Designing a minibinder for a TraR/DksA zinc finger protein

The target is the TraR/DksA C4-type zinc finger protein from an Omnitrophica bacterium.

Target sequence: MTLTRAEKEEIKAAIEARIREIEASLPSLEDTAKPVEPDVSLGRLTRMDAMQIQQMQEANLQVARSNIERLHHSLQIIDTEQFGRCRYCKNMIGLERLKALPESTMCINCAEKFGR

Starting binder sequence: SKPIREIFESFEFPVYQIAKFALEKFGPDAEEKAIELLRKYAEFAAAKAGRPDVAERLFDKFREKLLELLKAIRQ

Modelled complex:
């Protein structure tokens, strides 16, 4: 199983787009990962909702940093046979999955068994 | 307050993360829970940016992208 040249270009574009999305989000992630100040109006959100979202933003910041590193690594290896293969079963990760989750290192089956 | 363009651009990655989180956490209820989370995220992001007036626009703009991501990630 090998990716065609056109398929590799699509995935490379998805990787590059994801990096740009993450980079554009980092300043906001860094700001919103901070504790919510008591005097900030939150519109229709409850305090509980705001705390939930703030905690999710803390996690998202860590994931964003990890994803950028994974995506850069993927670009480095994109022309090798290692690219696009599940780290557990070594089968090709599905094309639509790679385009949607370009940082993924697992096929859907292994993600369900081991990565959840 | 921040320019609207920056608010919308900074929302792309959180929407992606909502889709992944909902599929992992809620299984068959993922779509319903993802939409609920998207609404809360939109309200939060708009408020933090000093533009609570754009919360509904953020939600409306990204709702379809969220649904597309849920479909694509399941593959």
């Amino acid at each position: 199983m090998t990716l065609t040249r056109a398929e590799k270009e699509e995935i490379k574009a998805a990787i590059e787009a994801r990096i740009r999305e993450i980079e554009a989000s980092l300043p906001s992630l860094e700001d919103t990962a901070k504790p919510v100040e008591p005097d900030v109006s939150l519109g229709r959100l409850t305090r509980m909702d705001a705390m939930q979202i703030q905690q999710m933003q803390e996690a998202n910041l860590q994931v964003a940093r990890s994803n950028i590193e994974r995506l850069h690594h993927s670009l480095q290896i994109i022309d090798t046979e290692q690219f696009g293969r599940c780290r557990y079963c070594k089968n090709m990760i599905g094309l639509e999955r790679l385009k949607a989750l370009p940082e993924s290192t697992m096929c859907i089956n292994c993600a369900e068994k081991f990565g959840r | 307050s921040k320019p609207i363009r920056e608010i919308f651009e900074s929302f792309e990655f959180p929407v992606y993360q909502i889709a992944k989180f909902a599929l992992e956490k809620f299984g068959p209820d993922a779509e319903e829970k993802a939409i609920e989370l998207l609404r809360k995220y939109a309200e939060f992001a708009a408020a933090k940016a000093g533009r609570p007036d754009v919360a509904e626009r953020l939600f409306d703009k990204f709702r379809e992208k969220l649904l597309e991501l849920l479909k694509a990630i399941r593959q």

Every structure and effect described here is a computational prediction, not a measurement.

What happens when the binder receives the replacements F13E and A72G?

Result: The mutant is predicted to destabilize the complex, so the starting design remains the template, the best design so far. In the binder's first helix, F13 rests against target residues I22, L29, N60, V63 and A64. The mutant cannot be placed on the target with confidence. Glutamate probably suits this largely nonpolar patch poorly, although glycine could also loosen the binder's third helix.

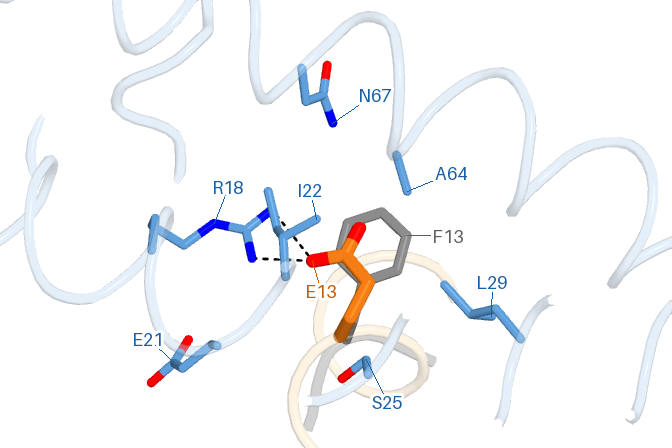
F13E near target residues I22, L29 and A64, with the old side chain in gray, the new one in orange and the target's residues in blue. Throughout, dashed lines are the polar contacts of just the one model drawn; the description keeps to bonds found in a majority of the models.

How does the binder respond to E24H and E43S?

Result: The modelled interface deteriorates, and neither replacement is kept. Binder H24 meets target G115, while S43, in the second helix, touches target L45 as the glutamate does. Binder K40 loses its contact with target I53, but these small shifts do not clearly explain the decline.

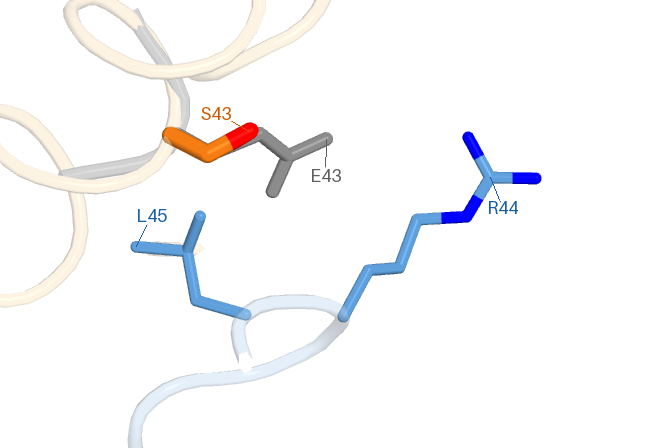
E43S beside target residues R44 and L45.

What do Y41D, A72Y and Q75V do together?

Result: This mutant underperforms badly in silico and is dropped. The template's Y41 lies against target I53, M56 and Q57 and hydrogen bonds to Q57 and N60. No reliable arrangement emerges for the mutant. A short, charged aspartate may be costly beside those nonpolar side chains, though the two replacements near the binder's C terminus could contribute.

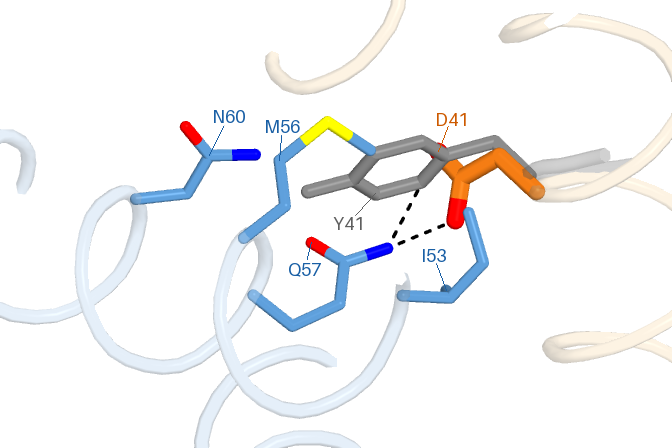
Y41D with target residues I53, M56, Q57 and N60.

What is the effect of Q17M alone?

Result: It is predicted to destabilize the complex, and the template stands. In the first helix, methionine touches target N60 and V63 but cannot reproduce glutamine's hydrogen bond to N60. Binder Y41 also loses its bond to that asparagine, and both it and binder F21 leave target M56. In this template, the added nonpolar contact apparently fails to repay those losses.

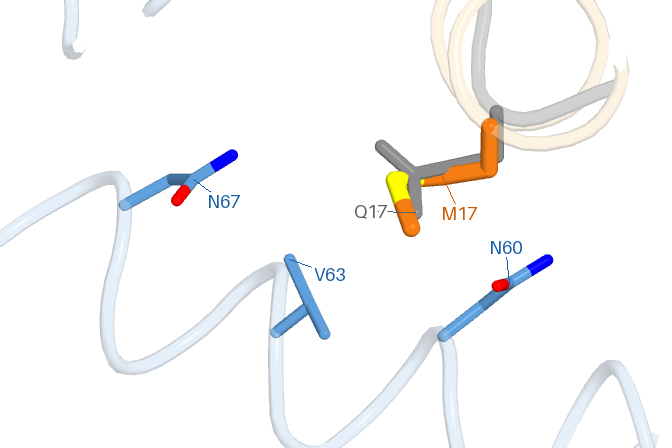
Q17M near target residues N60, V63 and N67.

What comes of pairing Y41W with I73E?

Result: The modelled interface deteriorates sharply, and the pair is discarded. The mutant's position on the target is uncertain. Tryptophan may be too bulky for the site beside target M56 and Q57, while I73E puts a charge where the binder's third helix meets target L101. Either could be responsible.

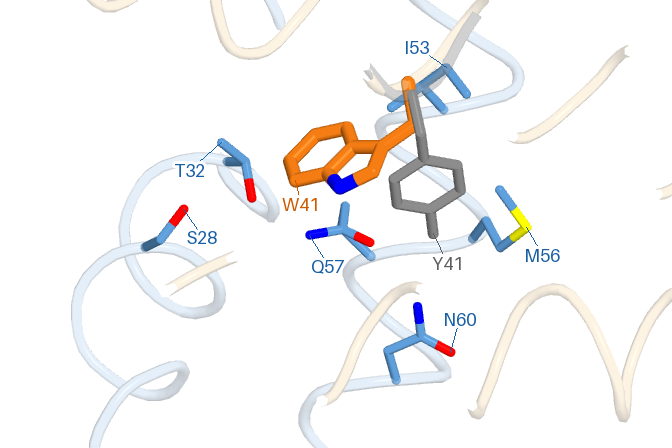
Y41W among target residues I53, M56, Q57 and N60.

How does F13H fare by itself?

Result: It underperforms the template in silico and is not adopted. Binder H13 touches target E21 and I22, giving up phenylalanine's contacts with L29, N60, V63 and A64. Hydrogen bonds from binder S10 to target S25 and binder Y41 to target Q57 disappear, although binder K48 gains one to the backbone of target D31. With these neighbors, histidine seems to leave much of the nonpolar patch uncovered.

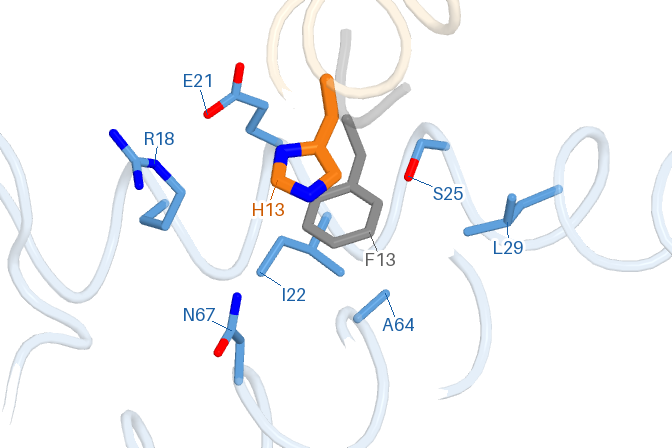
F13H with target residues E21, I22, L29 and A64.

What if E12A is combined with Y41L?

Result: The modelled interface improves, and this mutant becomes the template. Binder A12 still touches target E21 but no longer holds a negative charge against it. Binder L41 keeps contact with target M56 and Q57 without tyrosine's hydrogen bonds. New hydrogen bonds join the backbone of binder F13 to target S25 and binder K40 to target Q52, while binder I18 takes over from F21 and L37 against target M56. Relief of charge repulsion is a plausible reason, but neither replacement is tested alone.

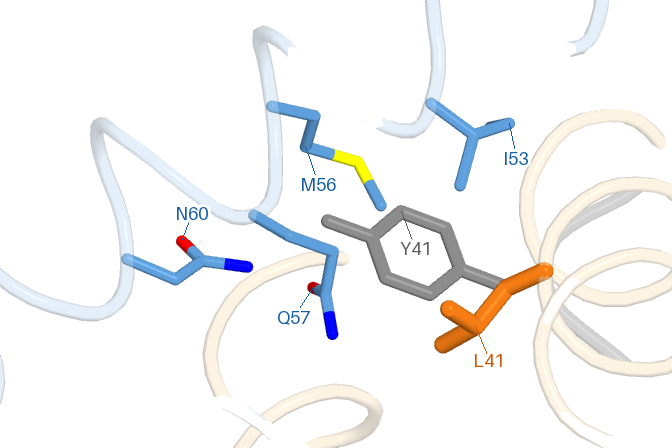
Y41L beside target residues I53, M56, Q57 and N60.

Where do F11W and F44N take the design?

Result: They are predicted to destabilize the complex severely and are set aside. The template's F44, in the second helix, nestles among target T32, V36, L45, A50, I53 and Q54, whereas its F11 only grazes target S25. The mutant has no dependable docked structure. Losing the well-surrounded ring at position 44 is the likelier cause, though the added tryptophan may also interfere.

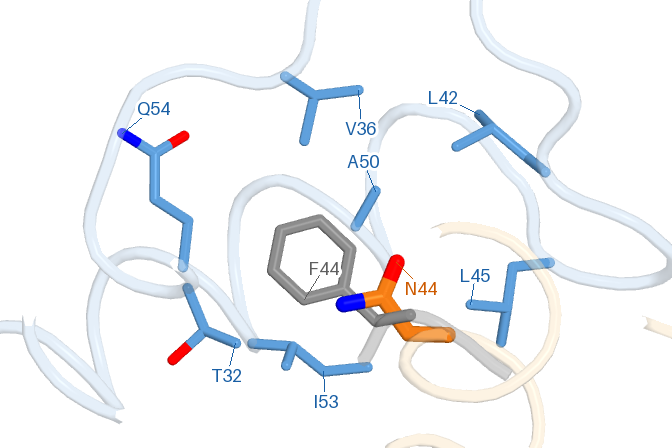
F44N among target residues T32, V36, L45, A50 and I53.

What does the single replacement E24M do?

Result: The modelled interface is essentially unchanged, and the template keeps its glutamate. Binder E24 sits at the fringe, just brushing target R116, and methionine is similarly marginal against target G115. With so little contact either way, there appears to be little to gain or lose here.

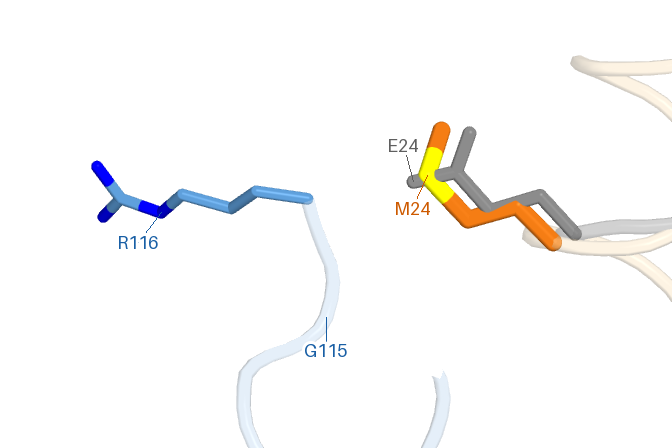
E24M near target residues G115 and R116.

How do K20R and F44N behave as a pair?

Result: The mutant underperforms by a wide margin in silico, leaving the template as it is. Binder R20 preserves lysine's contact with target L101 and its salt bridge to E103. Binder N44, however, reaches only target L45 and I53, and hydrogen bonds to target S25 and D31 are lost elsewhere. Two large setbacks sharing F44N suggest that a small polar amide cannot fill the ring's place.

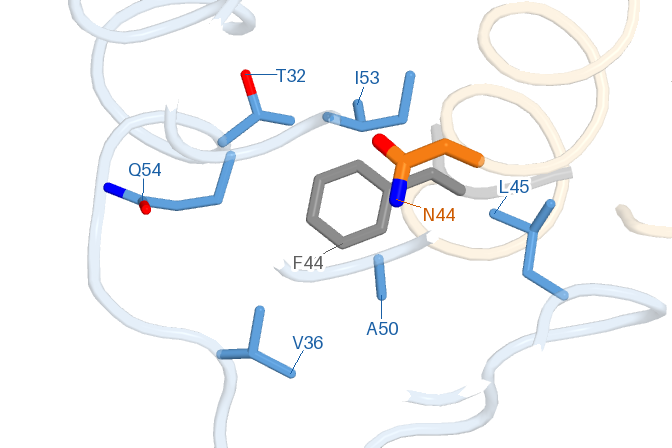
F44N with target residues V36, L45, A50, I53 and Q54.

What about L41I together with F44K?

Result: A steep deterioration of the modelled interface follows, and both are dropped. The prediction cannot settle on a placement for the binder. Lysine would bring a charge into the mostly nonpolar hollow around target L45 and I53, which fits the idea that binder F44 is an anchor. Isoleucine branches closer to the backbone than leucine and might disturb the fit too.

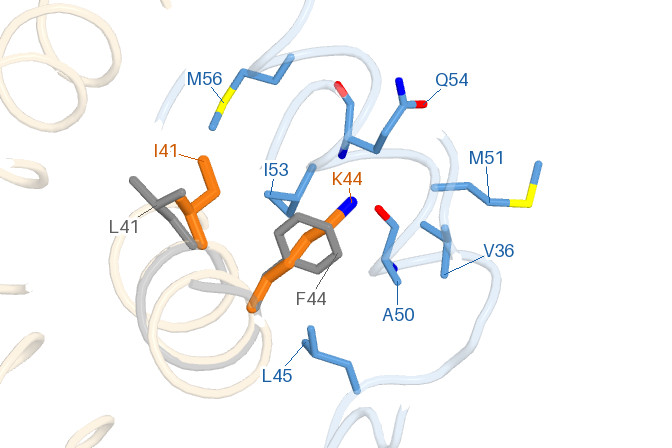
F44K and L41I, with the mutant laid onto the template's pose, near target residues L45, A50, I53 and M56.

What happens with F13H, Y16R and A47S in one mutant?

Result: The trio is predicted to stabilize the complex and enters the template. This time binder H13 retains the contacts with target L29, N60, V63 and A64, adding hydrogen bonds to R18 and the backbone of N60. Binder R16 trades tyrosine's hydrogen bonds to target R18 and E103 for a salt bridge with E21 and a bond to the backbone of A100, despite lying near the positive R18. Binder S47 stays against target L42, and its hydroxyl bonds to the backbone of G43.

There are costs: binder Q17 loses its hydrogen bond to target N60, and binder K20 its salt bridge to target E103. The credit cannot be divided, but the contrast with F13H alone suggests that histidine's value depends on its surroundings.

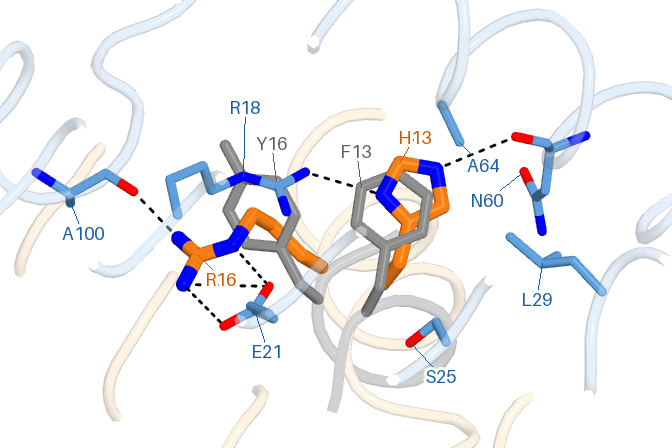
F13H and Y16R with target residues R18, E21, L29, N60 and A100.

How do A12Q and L37F affect the complex?

Result: They are predicted to destabilize it, so the template stays. Binder F37 reaches target Q52, I53 and M56, a surface that leucine scarcely meets, and binder Q12 remains against target E21. Meanwhile, binder F11 leaves target T32, binder R16 leaves target L101, and binder K40 loses its hydrogen bond to target Q52. The larger side chains may buy local contact at the expense of the wider fit.

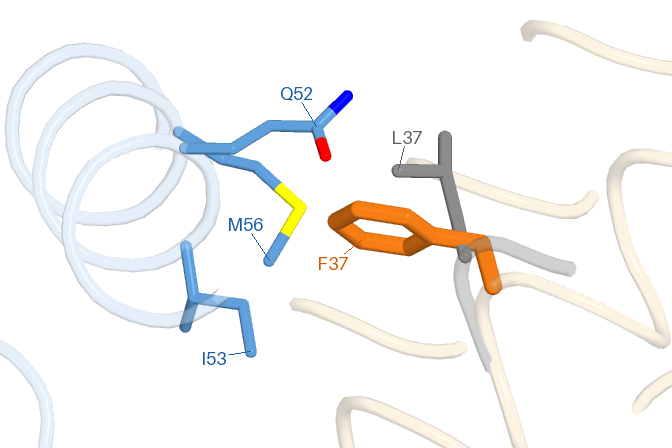
L37F beside target residues Q52, I53 and M56.

What does Q17M do in the current template?

Result: It outperforms the template in silico and is carried forward. Methionine lies against target N60, as glutamine does. Binder H13 gains target I22 while losing L29, and binder K25 forms a hydrogen bond to the backbone of target G115. Context probably explains the reversal. In the starting design, this replacement costs the hydrogen bonds from binder positions 17 and 41 to target N60, but here both are already gone.

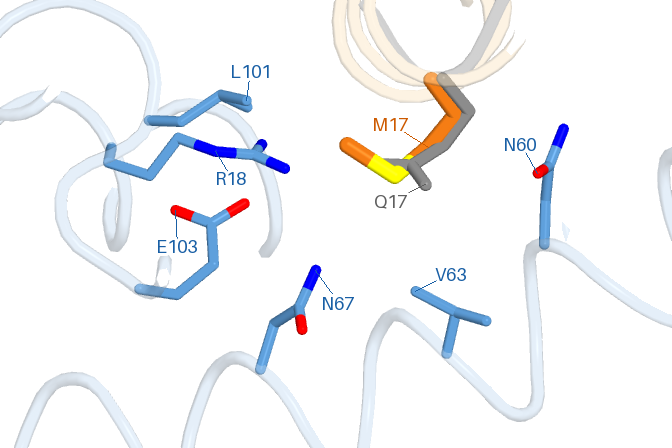
Q17M with target residues R18, N60, V63 and L101.

What follows from L23V and K25E?

Result: The modelled interface improves, and both replacements join the template. Binder V23 only skims target I108 and E112. Binder E25 gives up lysine's hydrogen bond to the backbone of target G115 and makes just glancing contact with G115 and R116. The contacts do not explain the gain, although a negative charge may be more welcome near that arginine.

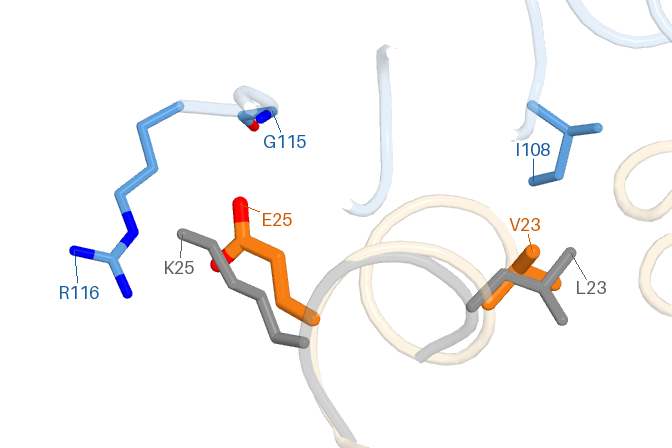
K25E and L23V near target residues I108, G115 and R116.

How does a mutant carrying A12Y and E25D compare?

Result: It underperforms in silico and is not kept. Binder Y12 touches target E21 as alanine does, the shorter D25 has no lasting contact with the target, and the backbone of binder E9 loses its hydrogen bond to target S25. Position 12 may prefer a small residue, though every replacement there comes with another.

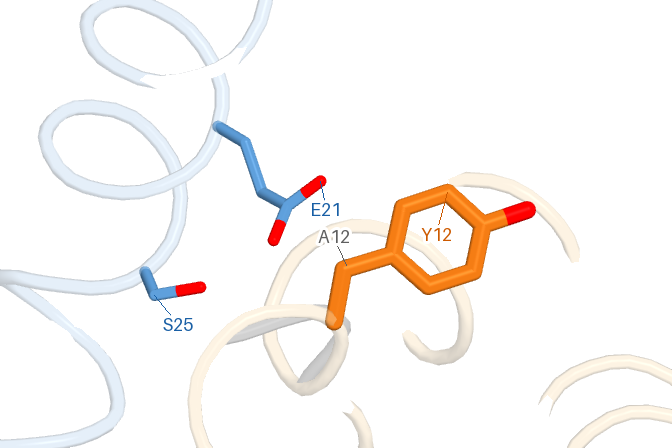
A12Y beside target residues E21 and S25.

What is the combined effect of I18V, E24M and Q75H?

Result: The modelled interface deteriorates, and the template is retained. The shorter binder V18 nearly loses target M56, while H75 keeps the contact with target E96. In this template, binder E24 forms a salt bridge with target R97, which methionine forfeits as it lies against G115 and R116. A backbone hydrogen bond between binder A72 and target R97 also goes, as do binder F11's contacts with target S28 and T32. E24M, neutral earlier, may therefore carry a cost now, though it is not isolated here.

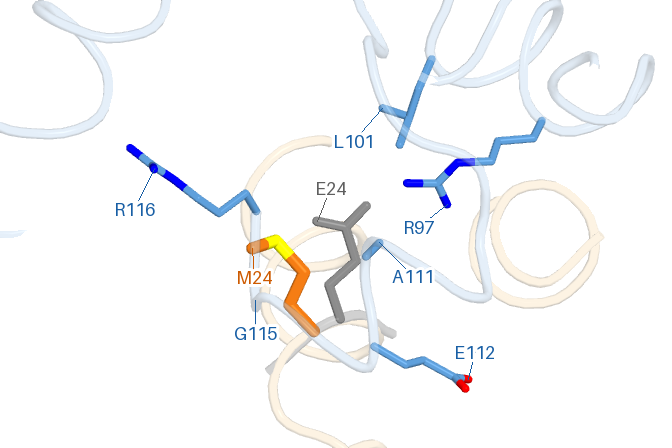
E24M with target residues R97, A111, G115 and R116.

The best design overall carries E12A, F13H, Y16R, Q17M, L23V, K25E, Y41L and A47S. It far outperforms the starting binder in silico, and its interface is predicted with confidence.

Final binder sequence: SKPIREIFESFAHPVRMIAKFAVEEFGPDAEEKAIELLRKLAEFAASKAGRPDVAERLFDKFREKLLELLKAIRQ

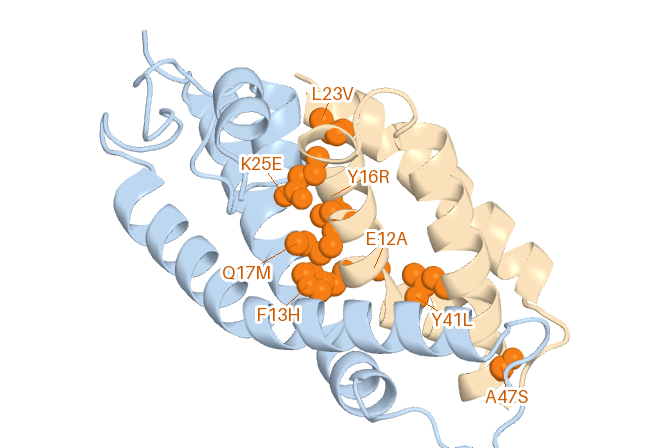
The whole final complex, with the target in pale blue, the binder in pale orange and the side chains that differ from the start as orange spheres.

Against this target, the predictions favor nonpolar anchors bordered by well-matched polar groups. On the binder's second helix, that means phenylalanine at position 44 against target T32, L45 and I53, with leucine at 41 nearby. Around them, binder K40 pairs with target D49, binder K48 pairs with target D31, and serine at 47 bonds to the target's backbone.

On the first helix, the favored combination is a small, uncharged residue at 12 and arginine at 16, both facing target E21, with a ring at 13, where histidine works in the company of R16 and S47. Backbone hydrogen bonds to target S25 support this stretch. Methionine suits position 17 once no hydrogen bond to target N60 is at stake, isoleucine at 18 covers target M56, and glutamate at 24 pairs with target R97. The third helix adds I73 against target L101.

The predictions argue most strongly against replacing binder F44 with a polar or charged residue. Mutants with acidic residues at 13, 41 or 73, tryptophan at 41, or added bulk at 12 and 37 also fare worse, although each carries other replacements too. As Q17M shows, a replacement that fails in one template can be worth modelling again after its neighbors change.